# Mutating a nanobody against a Xanthomonas sensor histidine kinase

The target is a sensor histidine kinase from Xanthomonas.

Target sequence: MRDRYRQIVALSRDCIKEIDLDGRITSVNLNGLVGLGASSADQVLARPWRELWPPEAAAMVGAAMAAAAKGATREFEASCVNLAGVRQTWQAVTSPLFDEQGKVEAILAVSKNVSDRRALEAAFHTLDSTLTAERAFSTNA

Starting nanobody, numbered sequentially like the target: QVQLQESGGGLVQAGGSLRLSCAVSGITFSSAVMYWYRQAPGKQRELVAIILYGGIASYADSAKGRFTISRDNTKNTVYLQMDNLKPEDTAVYYCNARWGDDEYWGQGTQVTVSS

Structure prediction before any mutation:
């Protein structure tokens, strides 16, 4: 069971972090490190997860962790600049991890990099708006 | 008006230390990612260090173990502590800020390390 879990986490394209109840990162998978632009896990381990986010996202990140510490799952989307200087948009889900007694012992944060999809969606919206404006102009002309 | 003002450069002997400062105004500094770059004569500008919102930092290989980037969000200032300086560190050092979708540069400060 533990070996299969570790294999699934290691192979995931999502950023998968474990976070303790003080809000500090205790593990991160390989694709999580790539998404963070980190050269090694020690750049982020034991650091507060909130330190990866700008202050305007801090309330969402804090609320998500607090809810997970109370047993609830939450989702949010926010942007940040990673350690390689690349601006990215992340869709994050926070979930409780339970011990054998059913108490929350940690927080699982699974984040999907949605930067490319949001950029593509913005490009389609711009093209669609441009084509609509051009059609309306041609019809009225 | 956004301003990035570097200071602390100068002439120092090899093995010495300098602390660069960059005072920033006109942006929400705590929401900016801060960078130090350098450019030696005849060379391309290169990244030296980056510091995120909460102080997580990354360094170029040439700077690791010798340079430390830090920030003070109450003073809107980013620092570069440079220790064990070498003649190869001679360059103009530039402060850079990325805030939202925008990028801002300082005018640079000269660091000269004599052998």

All structures and rankings here come from computed predictions of the interface, and no affinity has been measured.

## Trial 1: L52E

The binder's L52, in CDR2, packs against target L83. Changing it to glutamate gives a far poorer predicted binder than the parent sequence, the best design so far. The model finds no reliable binding pose for the variant. A likely reason is that the mutation breaks up a leucine pair and puts a charge, which is costly to shield from water, beside a nonpolar side chain.

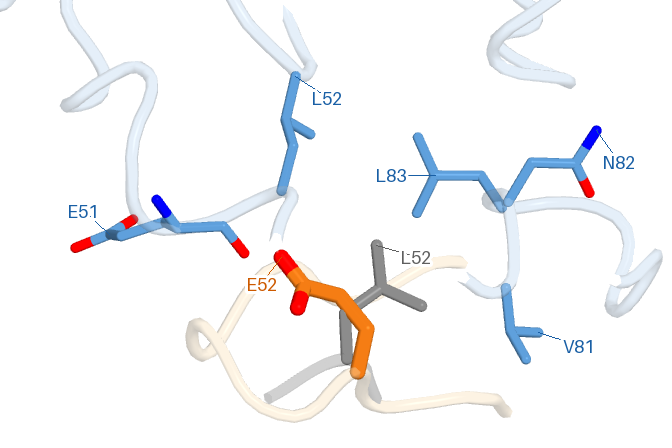
L52E is laid onto the parent's pose near target E51, L52, V81, N82 and L83, with the old side chain gray, the new one orange and target residues blue. Here and below, any dashes link polar atoms that lie close in one sampled model; the text follows the consensus of the predictions, so the two can differ.

## Trial 2: S30Y

In CDR1, the binder's S30 only grazes target P55. With tyrosine in its place, the design ranks far worse and cannot be placed on the target with confidence. The ring may be hard to accommodate in this sequence, but the serine's faint contact does not explain so large a loss.

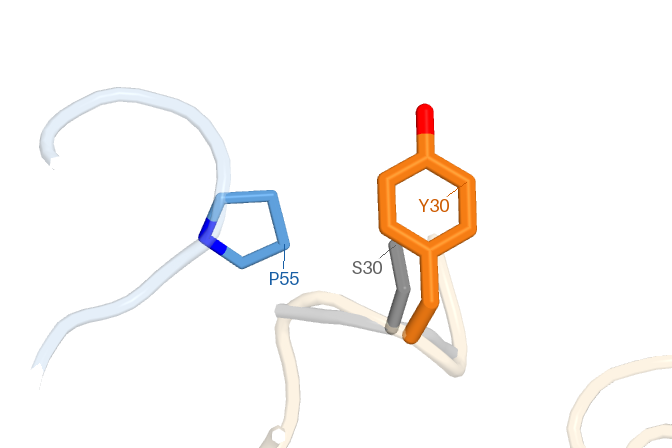
The binder's S30Y mutation is shown with target P55.

## Trial 3: A57H

A57 of the binder's CDR2 makes glancing contact with target Q43 and L83. The histidine variant ranks worse. H57 touches the same residues just as lightly, while binder Y53 gains packing on target C80 and binder S58 gains a hydrogen bond to target Q43. These contacts do not account for the decline, and they show that added interactions need not make a better design.

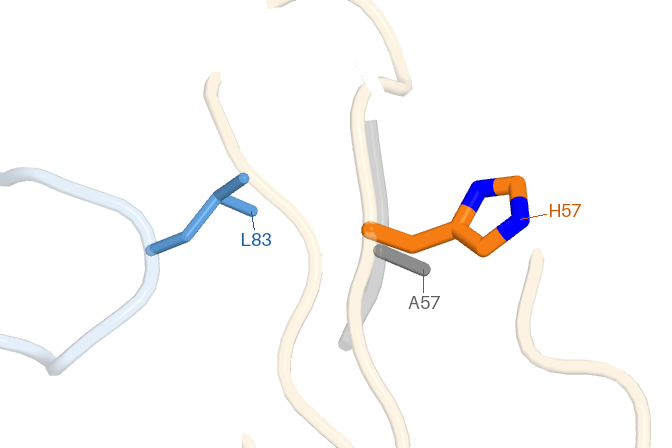
A57H in the binder is shown beside target L83.

## Trial 4: G100D

The binder's G100, in CDR3, brushes target R87, which already forms a salt bridge with binder D101. Substituting aspartate leaves the ranking about the same, and the parent sequence is kept. D100 makes no consistent contact with the target. An acid near an arginine can look attractive, but this one apparently is not positioned to pair with it.

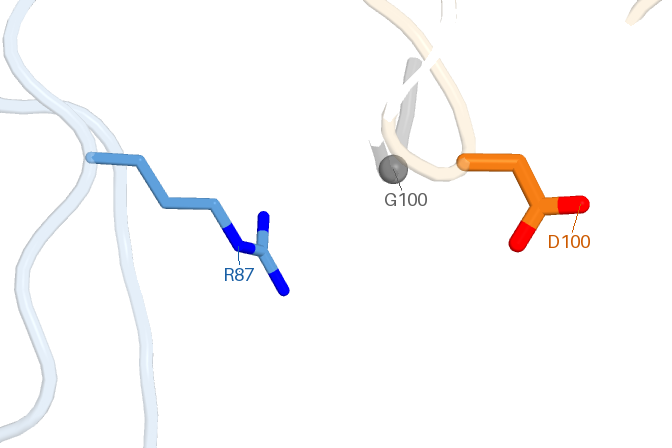
Target R87 is drawn with the binder's G100D mutation.

## Trial 5: Y53I

Y53, in the binder's CDR2, packs against target L52, W53 and P54 and hydrogen bonds to the backbone of target V81. Isoleucine here makes the design far less likely to bind, by the model, and no dependable pose emerges. Although isoleucine is hydrophobic, it lacks both the broad ring and the hydroxyl of tyrosine. Either loss could be responsible, since this mutation removes both at once.

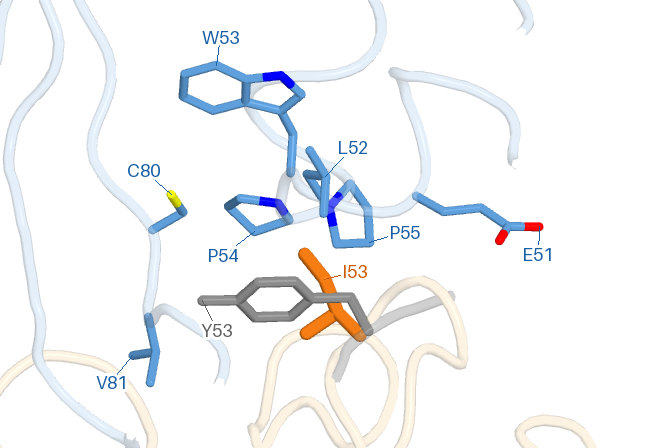
Y53I is overlaid on the parent's pose among target E51, L52, W53, P54, P55, C80 and V81.

## Trial 6: L52A

This mutation shortens binder L52, which lies against target L83, to alanine. The variant ranks far worse, with no convincing pose. Because alanine brings no charge, burying an acid cannot be the whole story at this position. The alanine and glutamate results together suggest a need for a nonpolar side chain large enough to reach L83.

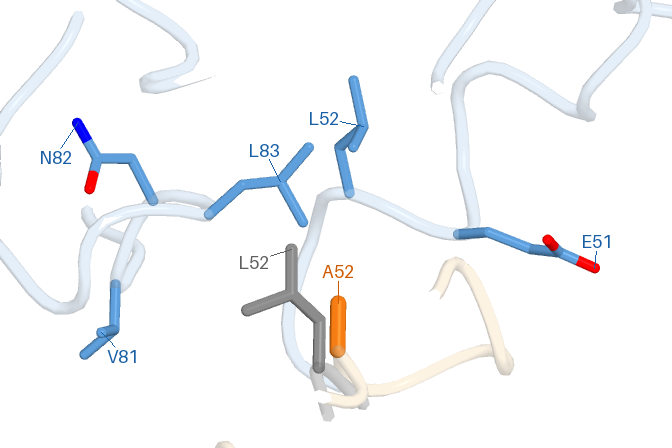
The binder's L52A mutation is shown with target E51, L52, V81, N82 and L83.

## Trial 7: I56S

The binder's I56, in CDR2, rests against target R47, E51, L52 and L83. Serine in this position yields a far poorer predicted binder, whose placement on the target is uncertain. Isoleucine can cover the leucines as well as the hydrocarbon stems of the charged residues. A small polar side chain probably leaves that surface exposed.

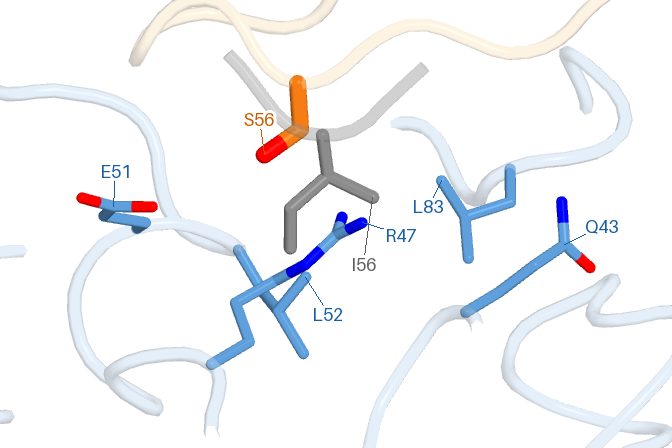
I56S in the binder is shown amid target Q43, R47, E51, L52 and L83.

## Trial 8: I50V

I50, another binder CDR2 residue that packs on target L83, is trimmed by one carbon to valine. The design ranks better and becomes the parent sequence. V50 still packs on L83. Elsewhere, binder Y35 gains hydrogen bonds to the backbone of target N82 and G85, binder Y53 gains packing on target C80, and binder I56 loses its contact with L83. The smaller side chain may let its neighbors settle differently while preserving the hydrophobic contact.

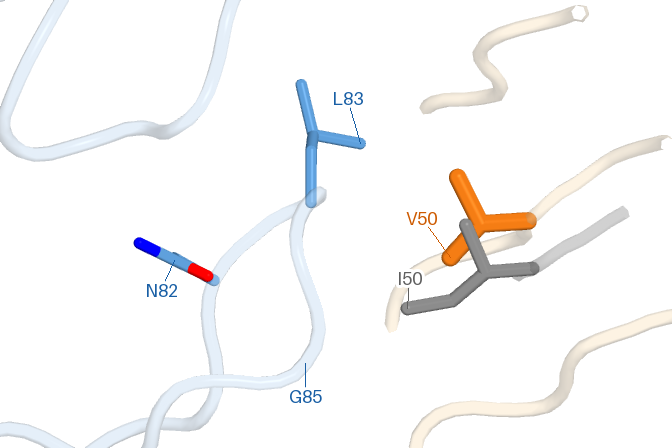
The binder's I50V mutation is drawn with target N82, L83 and G85.

## Trial 9: R98P

In the binder's CDR3, R98 packs on target V81 and G85 and hydrogen bonds to the backbone of G85. Proline makes the design rank far worse, and the model no longer settles on a pose. Proline has neither arginine's reach nor its hydrogen bond donors, and it also restricts the backbone. Lost contacts and a distorted CDR3 are both plausible causes.

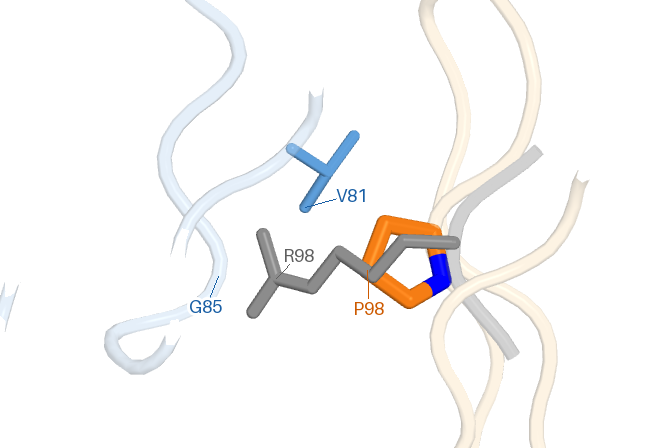
R98P in the binder is shown next to target V81 and G85.

## Trial 10: G54Y

The binder's G54, in CDR2, has only marginal contact with target R47 and E51. Installing tyrosine produces a better predicted binder, so the parent sequence now carries both I50V and G54Y. Y54 packs against target E51 and P55. The ring probably extends the interface over surface that glycine, having no side chain, leaves uncovered.

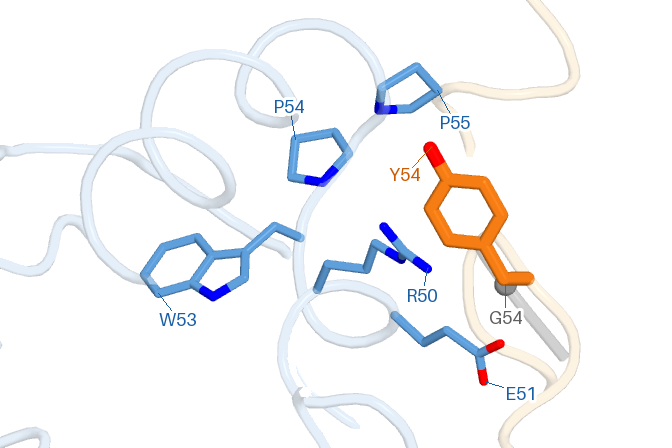
The binder's G54Y mutation is shown with target R50, E51, W53, P54 and P55.

## Trial 11: V50I

Binder V50, which packs on target L83, is returned to isoleucine, this time with Y54 present. The ranking is essentially unchanged, and the parent keeps valine. I50 packs on target A84 instead of L83, and binder Y35 loses its hydrogen bond to the backbone of target G85. Valine's earlier advantage thus seems to depend on the rest of the sequence.

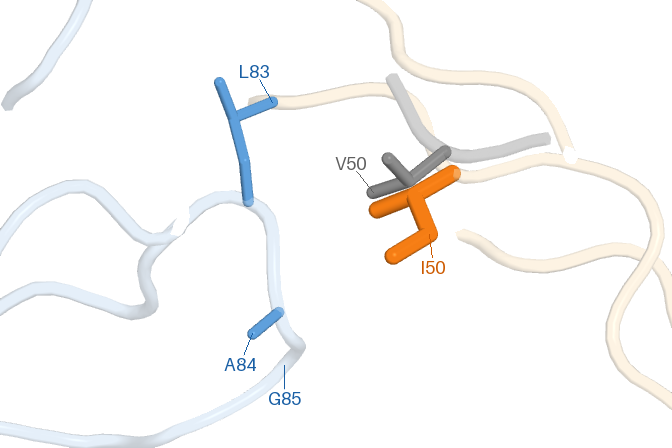
V50I in the binder is drawn with target L83, A84 and G85.

## Trial 12: Y35T

Y35, assigned to the binder's CDR1, packs on target G85 and hydrogen bonds to the backbone of target N82 and G85. With threonine here, the design is more likely to bind, by the model, and Y35T joins the parent sequence. T35 has no steady contact with the target, while binder Y53 gains packing on target P55. Removing the large ring may let the nanobody seat itself more favorably, though the contacts alone do not establish this. The tyrosine's hydrogen bonds are evidently dispensable in the prediction.

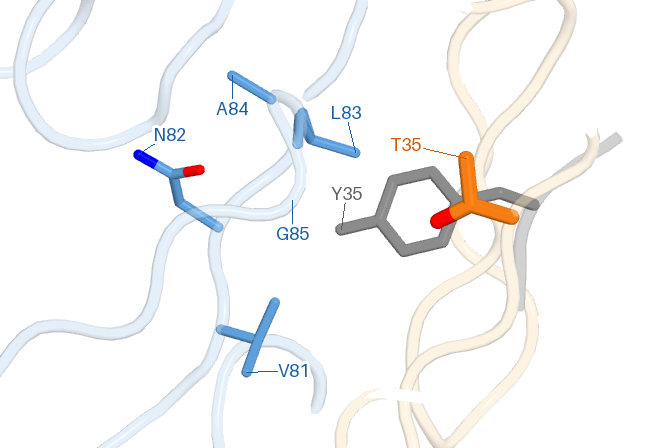
The binder's Y35T mutation is shown near target V81, N82, L83, A84 and G85.

## Trial 13: Y53I

Isoleucine is tried at binder position 53 in the updated parent, where Y53 packs on target L52, W53, P54 and P55 and hydrogen bonds to the backbone of target V81. The variant ranks far worse and again lacks a trustworthy pose. The neighboring Y54 does not compensate, which suggests that the ring or hydroxyl is needed at position 53 itself.

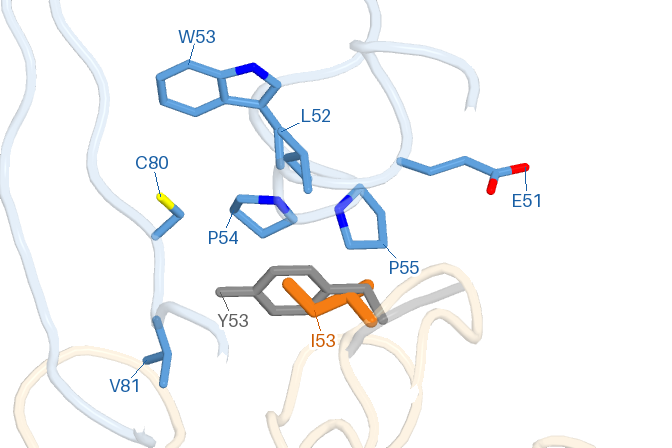
Y53I is superimposed on the parent's pose with target E51, L52, W53, P54, P55, C80 and V81.

## Trial 14: S30F

Binder S30, still in light contact with target P55, becomes phenylalanine. The design ranks about level with the parent sequence, which is retained. F30 packs on P55, but the added contact brings no clear benefit. It does show that an aromatic ring can fit here. The earlier tyrosine variant differs in both its hydroxyl and its parent, so the contrast cannot be assigned to either.

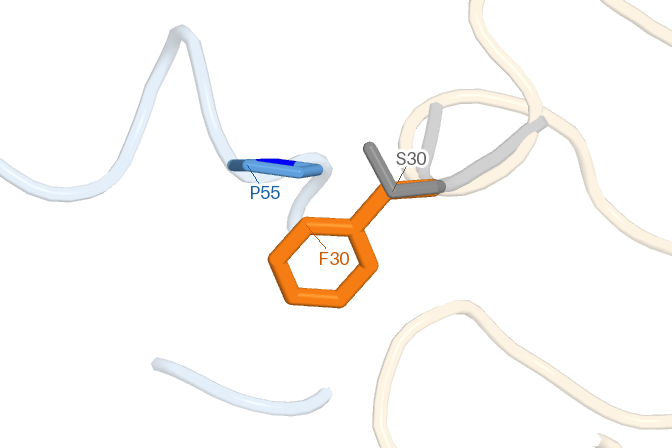
S30F in the binder is shown beside target P55.

## Trial 15: V50I

Binder V50, packed against target L83, is changed to isoleucine in the parent that carries T35 and Y54. The result is a better predicted binder, and the mutation is kept. I50 packs on L83, and binder I56 gains packing on target L52. The parent differs from that of trial 11 only by Y35T, so positions 35 and 50 appear to be coupled. Perhaps the smaller threonine leaves room for isoleucine's extra carbon.

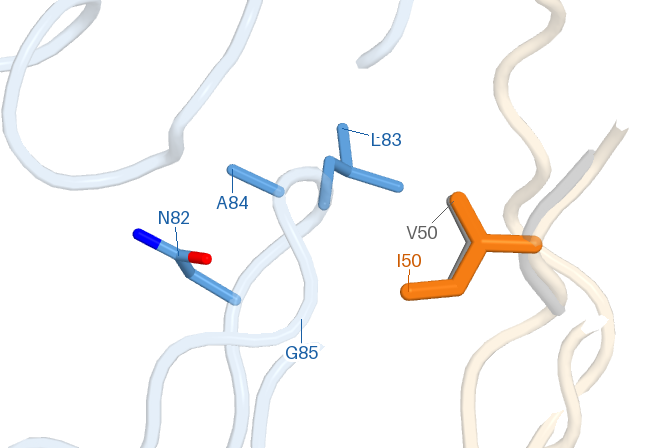
The binder's V50I mutation is drawn with target N82, L83, A84 and G85.

## The resulting design

The best design overall is the one from trial 15: QVQLQESGGGLVQAGGSLRLSCAVSGITFSSAVMTWYRQAPGKQRELVAIILYYGIASYADSAKGRFTISRDNTKNTVYLQMDNLKPEDTAVYYCNARWGDDEYWGQGTQVTVSS

It ranks far better than the starting nanobody, and its predicted interface is confident. With position 50 back to isoleucine, it differs from the start only by Y35T and G54Y.

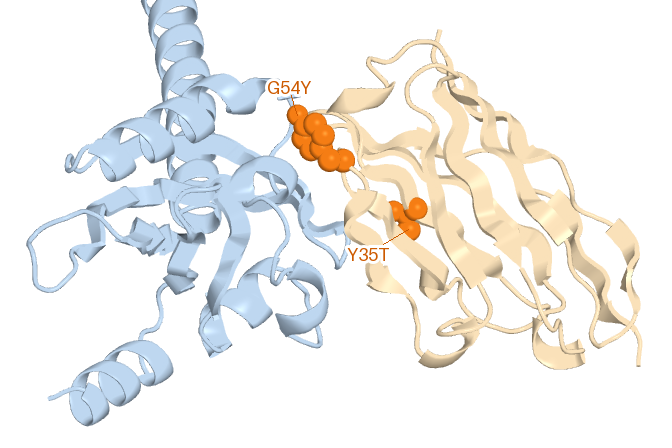
The whole final complex is shown with the target pale blue, the binder pale orange and the side chains that differ from the start as orange spheres.

## What this target wants from a binder

The predictions favor a hydrophobic CDR2 surface around target L83, supplied by binder I50, L52 and I56. Positions 52 and 56 appear to need substantial nonpolar side chains. Position 50 accepts valine or isoleucine, with isoleucine preferred once T35 is present. Tyrosine is favored at binder position 53, where it covers target L52 through P55 and hydrogen bonds to the V81 backbone. A second tyrosine at position 54 adds packing on target E51, and threonine is preferred to tyrosine at position 35.

Outside CDR2, the model favors keeping binder R98 against target V81 and G85. The final interface also has binder V33 packed on target V81, a salt bridge from binder D101 to target R87, and hydrogen bonds from binder S31, S58 and the G100 backbone to target E56, Q43 and R87, respectively. No trial isolates the value of these supporting contacts.

The predictions argue against glutamate or alanine at binder position 52, isoleucine at 53, serine at 56, histidine at 57 and proline at 98. An aromatic ring at 30 is neutral at best among those tried, and aspartate at 100 adds nothing evident.